# Residue replacements in a minibinder against a lineage-specific thermal regulator

The target was the lineage-specific thermal regulator protein from Clostridiaceae.

Target sequence: MDIEIFKGSIDVLILGILNSRTSYGYEISKLIKEQSNDTYEIGEGTLYASLKRLENKELITSFWQFKDDRNRKYYNITDLGKEYLQEKVSGIRNLNNLLDKLTGGKI

Starting minibinder: VNANTLRRIFLLYLRYLDRVISAAAEALLAAYRARRQQRRQQQQQGQQQQEEEEEDDEDFLMAELDKIVDKAENEAPEILIKVLKIILQ

Every structure and binding outcome here was computed, and none was measured in an experiment.

## Contacts around target T39 and R53

The first variant was R15K/D66Q, with the starting design as the template. Binder R15, on helix 1, had hydrogen-bonded to the backbone of target T39, while D66, on helix 2, formed a salt bridge with target R53. Swapping in the pair gave a weaker predicted binder, with no reliable pose. Losing the charge opposite R53 was a plausible cause, though lysine's shorter reach could also have mattered.

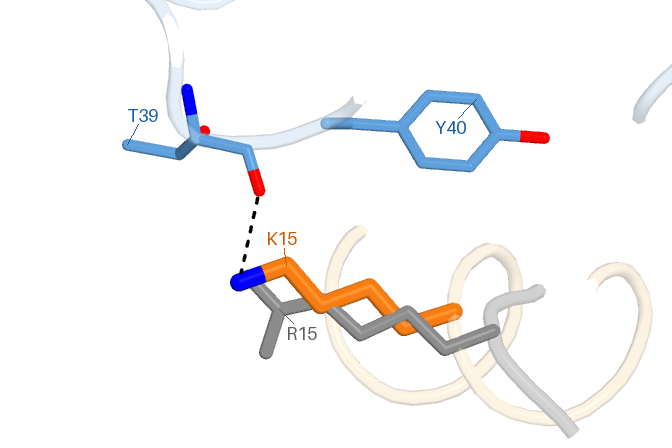
R15K near target T39 and Y40, with the old side chain gray, the new one orange and target residues blue. Dashes in these pictures mark polar contacts in a single prediction; only those that persist from model to model count as bonds in the text.

R15Q changed only the arginine that bonded to target T39. It kept predicted affinity about the same, and the template stayed. Glutamine made the same backbone hydrogen bond, so a positive charge seemed unnecessary here. That cast suspicion on D66Q in the previous variant, without isolating it.

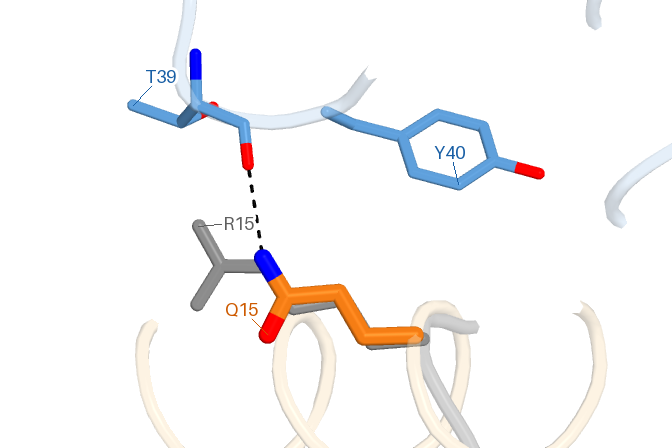
R15Q beside target T39 and Y40.

V69I enlarged a helix 2 residue that lay against target R53. Its effect on modelled binding was roughly neutral, and it was not kept. Isoleucine reached target A49 as well as R53, suggesting room for an extra methyl group but little reward for it.

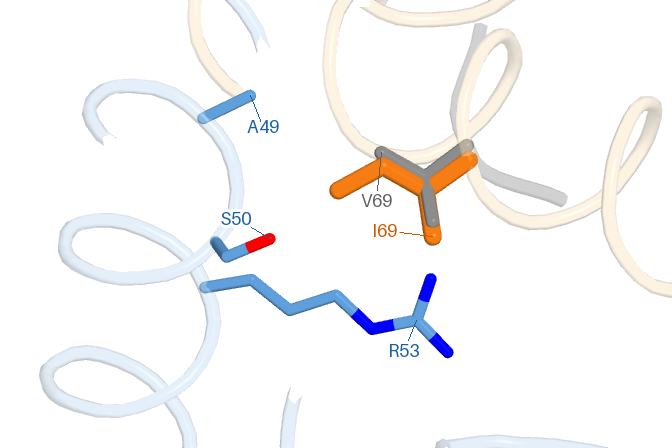
V69I with target A49, S50 and R53.

## The packing faces of the binder's helices

In L14Q/L65Y/E73N, all the replaced residues had touched the target. Binder L14 sat against target I10, L13 and Y40, and L65 against Y48 and A49. Binder E73 rested on target K7 and bonded to the G8 backbone. The prediction: a far worse binder. No dependable pose emerged. A polar amide in a hydrophobic patch, a bulky ring at 65 and the lost charge at 73 could each have contributed.

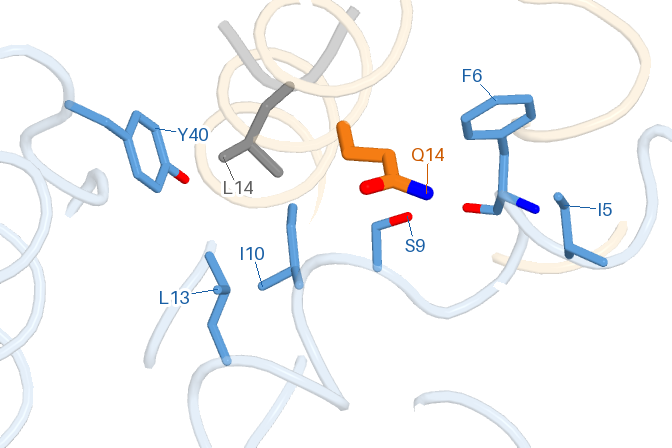
L14Q, overlaid on the template's pose, among target residues including I10, L13 and Y40.

A3Q/I21T/A25G altered helix 1, where A3 grazed target N96, I21 leaned on target T46 and A25 covered target G45. With these replacements, the modelled association deteriorated sharply, and the binder could not be placed with confidence. Threonine and glycine both offered less nonpolar surface and favor helices less, which may have undermined the fit over G45 and T46.

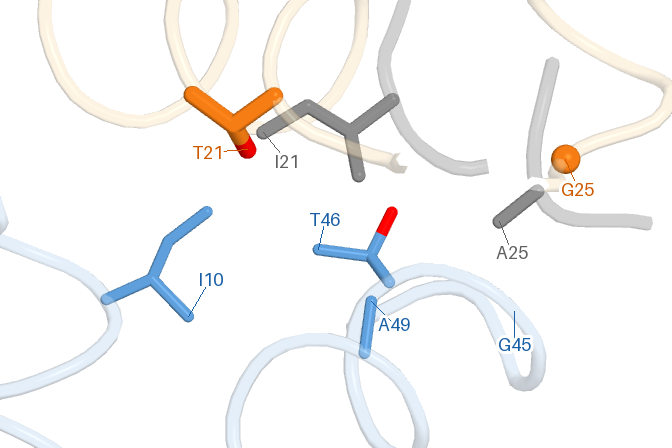
I21T and A25G near target I10, G45, T46 and A49.

Next came N2S/L6M/D70E. Binder N2 had no lasting target contact, L6 touched target L99, and D70 was salt-bridged to target R53. Swapping these in left predicted binding much like the template's, and none was retained. S2 brushed target I107, M6 kept the L99 contact, and E70 only skimmed R53. Methionine apparently stood in for leucine, and the bridge from position 70 looked dispensable with D66 still present.

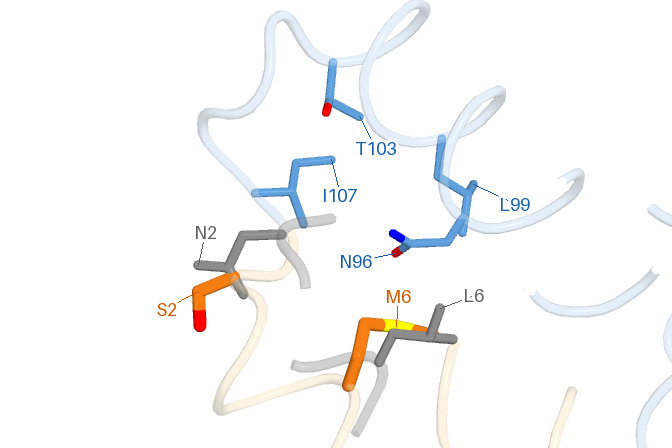
L6M and N2S with target N96, L99, T103 and I107.

L14S/I21R/L80I replaced binder L14 in the patch around target I10 and Y40, I21 over target T46, and L80 against target F6. Together they lowered predicted affinity greatly and left no trustworthy pose. Serine probably left a hydrophobic gap, and arginine put a long, charged chain in a close-packed spot, but their effects could not be separated from that of L80I.

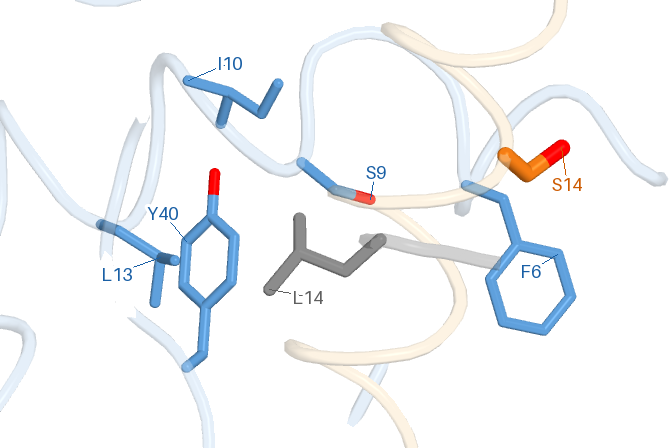
L14S, overlaid on the template's pose, near target F6, S9, I10, L13 and Y40.

In L6P/Y13L/L65D, binder L6 had contacted target L99, Y13 had lain against target F6 and bonded to its backbone, and L65 had covered target Y48 and A49. The effect on computed binding was a large reduction, with no settled pose. Each replacement had a likely cost: proline disrupts helices, leucine lacks tyrosine's hydroxyl, and aspartate suits a nonpolar contact poorly.

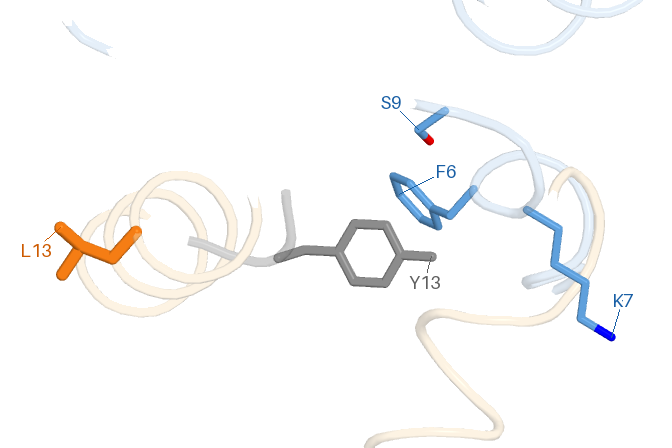
Y13L, overlaid on the template's pose, beside target F6, K7 and S9.

## Target E44 to T46 and the K7 loop

E26M replaced a helix 1 glutamate that touched target G45 and bonded to its backbone, close to the like-charged target E44. The prediction: a better binder, which became the template. M26 lay against E44 and G45, and binder S22 gained packing on G45. Relief of charge repulsion, along with new nonpolar contact, probably outweighed the lost hydrogen bond.

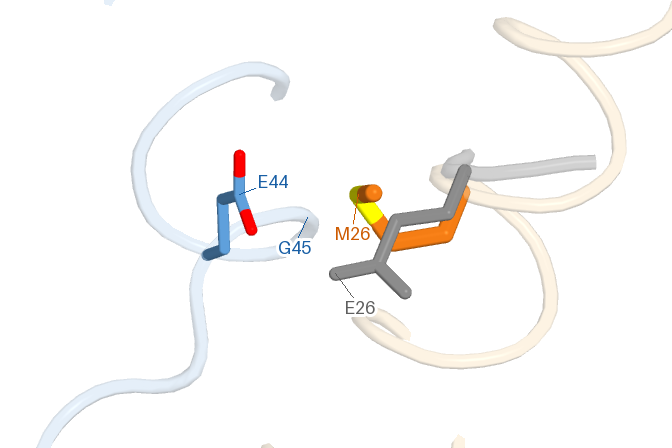
E26M next to target E44 and G45.

E73H changed the helix 2 glutamate that touched target K7 and bonded to the G8 backbone, near the like-charged target D11. With histidine there, the modelled association seemed to deteriorate, and no reliable pose remained. Removing an acid near another acid was evidently not enough, perhaps because glutamate's fit to the K7–G8 loop mattered more.

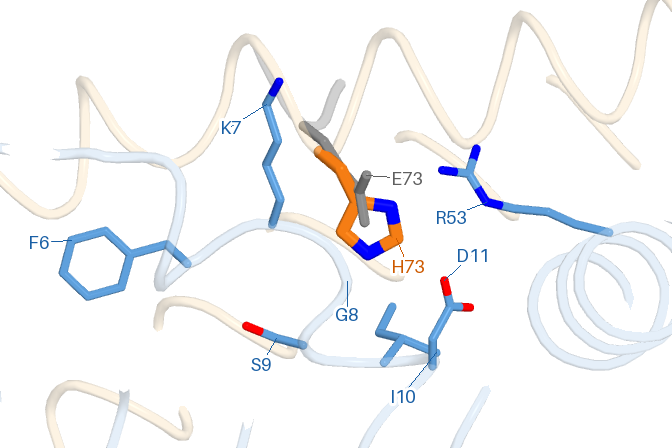
E73H with the target stretch from F6 to D11, and R53.

L14Q/M26E replaced binder L14, then against target I10 and Y40, and M26, against target E44 and G45. Swapping them in produced a much weaker predicted binder that could not be confidently placed. This sequence was simply the starting design plus L14Q. Since the starting design had a defined pose, the result pointed to a need for hydrophobic packing at position 14.

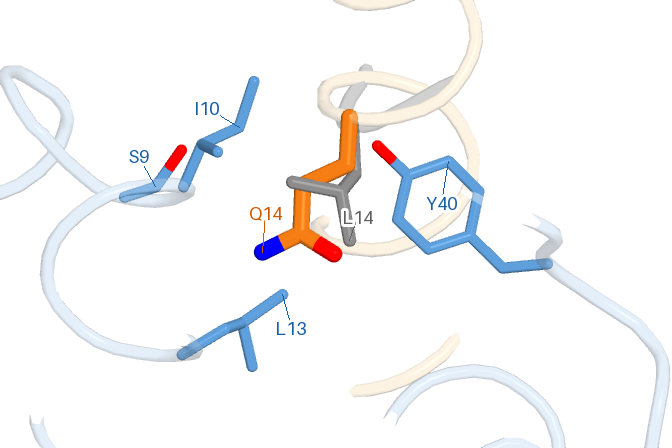
L14Q among target S9, I10, L13 and Y40.

L6F/S22N changed two sites on helix 1. Binder L6 had touched target L99, while S22 lay on target G43 and G45 and hydrogen-bonded to G45 and T46. The pair raised predicted affinity and was carried forward. Binder F6 only brushed target F6 and N96, but N22 bonded to the backbone of target E44, G45 and T46. Its longer amide side chain seemed well matched to the exposed backbone at the start of that target helix.

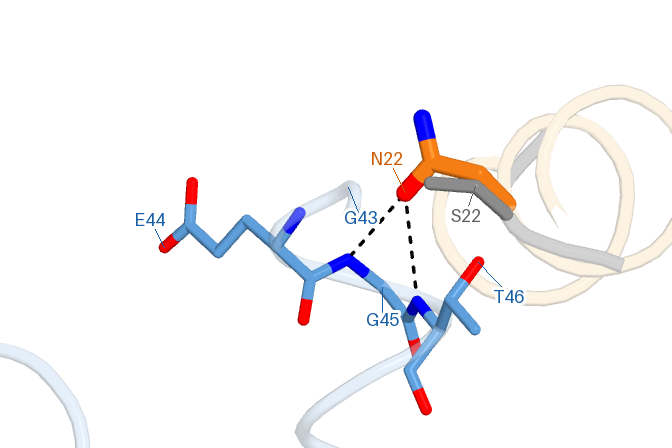
S22N with target G43, E44, G45 and T46.

## The binder's N-terminal region and helix 2

F6L reverted the binder phenylalanine that lightly touched target F6 and N96. Judged against the template, its effect on predicted binding was about neutral, and phenylalanine stayed. L6 settled against target N96, while binder L11 lost contact with target T39. The ring seemed to add little in this setting, implying that S22N had supplied most of the preceding gain.

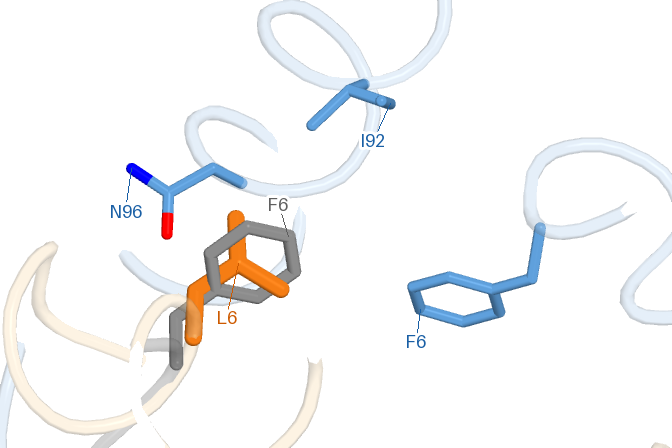
Binder F6L near target F6, I92 and N96.

E73H/P77F altered helix 2, where E73 engaged target K7 and G8 and P77 touched target I3. The prediction: a worse binder. H73 still touched K7 but bonded to its backbone rather than that of G8, and F77 reached target I3 and F6. As histidine had already fared poorly alone, it was the likelier cause, and the added aromatic contact did not make up the difference.

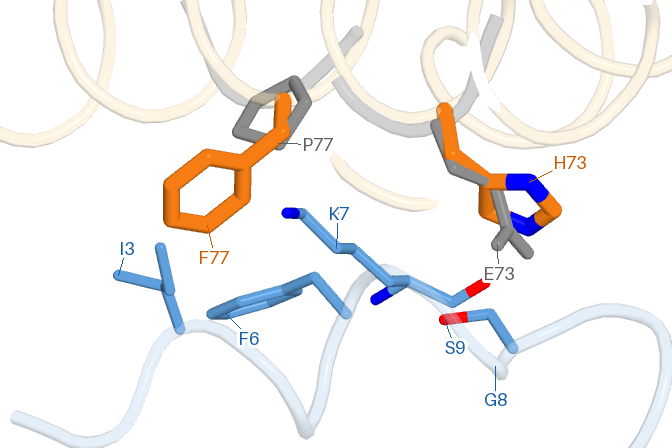
E73H and P77F with target I3, F6, K7, G8 and S9.

In N4A/L11I/L61I, binder N4 had made no persistent target contact, L11 had rested on target T39 and Y40, and L61 on target Y48. With these replacements, the modelled association improved greatly, and the variant became the template. A4 stayed clear of the target, I11 kept the same partners, and I61 only grazed Y48, so the local contacts did not explain the gain.

Elsewhere, the backbone of binder V1 gained hydrogen bonds to target N96 and D100, binder A76 met target F6, and binder N74 lost its bond to target K7. Alanine may have steadied the start of helix 1, or the isoleucines may have adjusted its seating, but no single replacement could be credited.

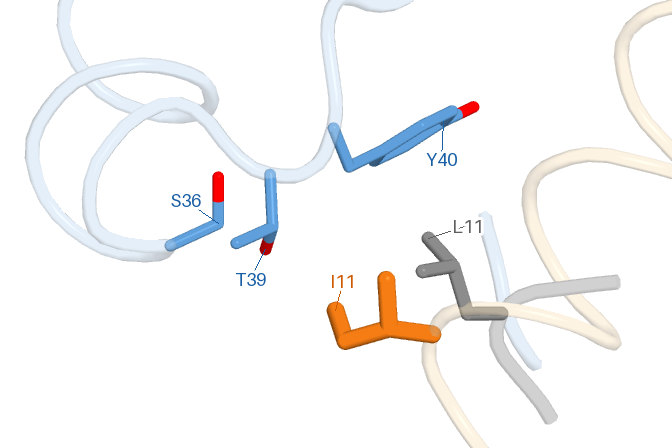
L11I beside target S36, T39 and Y40.

F6L/I61E was made on this template, in which binder F6 nestled among target I92, L95, N96 and L99, and I61 lightly touched target Y48. Swapping in the pair gave a far weaker predicted binder. The pose shifted: L6 only skimmed L99, and E61 still grazed Y48. Binder V1 lost its hold on target N96, L99 and D100, although binder R15, N74 and I81 regained earlier contacts. The ring may have mattered more now that it was well packed, but leucine had been tolerated before, so the new charge at 61 could equally have been responsible.

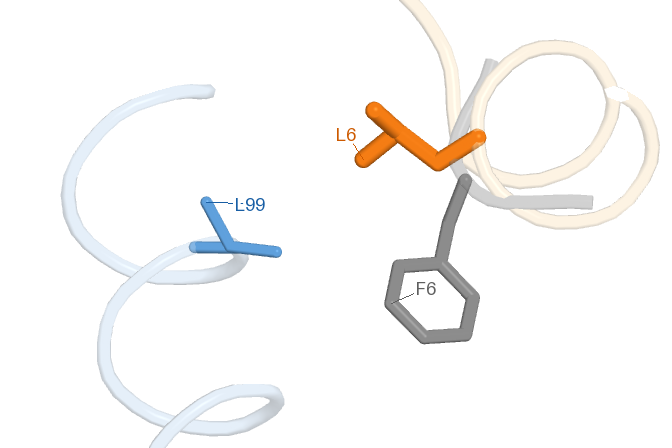
Binder F6L near target L99, with the old binder overlaid on the new pose.

E58L/L65I/L80M changed helix 2. Binder E58 had grazed target K52, L65 had covered target Y48, A49 and K52, and L80 had touched target F6 and L99. The combination lowered predicted affinity steeply and was not kept. L58 brushed Y48, I65 retained only A49, and M80 only F6. Binder V1 lost its hydrogen bonds and T5 left target I107, while binder L14, N74 and I81 picked up contacts. The leucines' shapes probably fitted better, though losing the acid near K52 may also have counted.

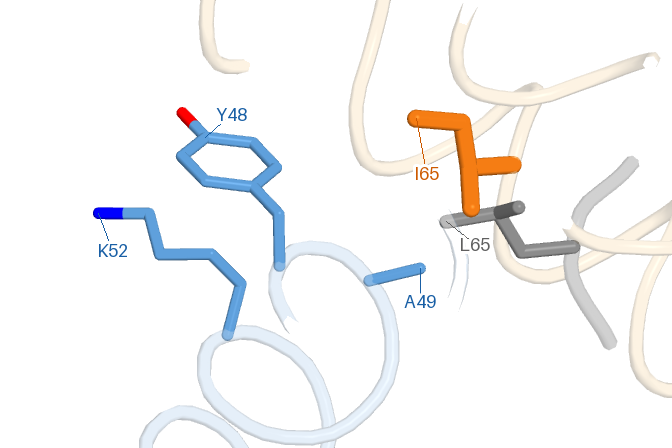
L65I with target Y48, A49 and K52.

## What the target wants from a binder

The best design overall carried N4A/L6F/L11I/S22N/E26M/L61I. Its interface was confidently modelled, and its predicted binding was far better than the starting design's.

Final sequence: VNAATFRRIFILYLRYLDRVINAAAMALLAAYRARRQQRRQQQQQGQQQQEEEEEDDEDFIMAELDKIVDKAENEAPEILIKVLKIILQ

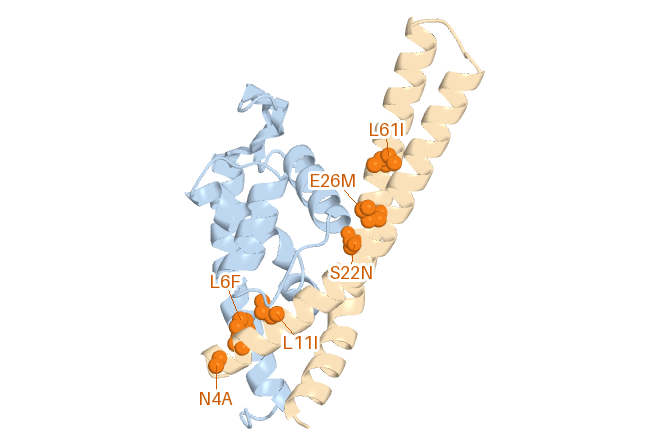
The whole final complex, with the target pale blue, the binder pale orange and side chains differing from the start as orange spheres.

Along target G43 to T46, the predictions favored hydrogen-bonding side chains, with asparagine at binder 22 and an uncharged methionine at 26, beside target E44. Binder D18 bonded to target Y40 and T46 in both the starting and final models, but was never varied.

Around that polar center, the predictions favored hydrophobic packing, most clearly from binder L14 against target Y40. Support for binder F6 near target L95 and L99, I11 on T39 and Y40, Y13 and L80 on F6, I21 and A25 over T46 and G45, and L65 on Y48 and A49 came only from combined replacements and modelled contacts. They also favored keeping binder E73 at the target's K7–G8 loop and, less certainly, D66 opposite target R53. Binder positions 15, 69 and 70 tolerated modest changes.

The predictions argued against a polar residue at binder 14, an acid at 26 and histidine at 73. More tentatively, they disfavored proline or glycine in helix 1, charges at 21, 61 or 65, and reshaping the leucines at 65 and 80.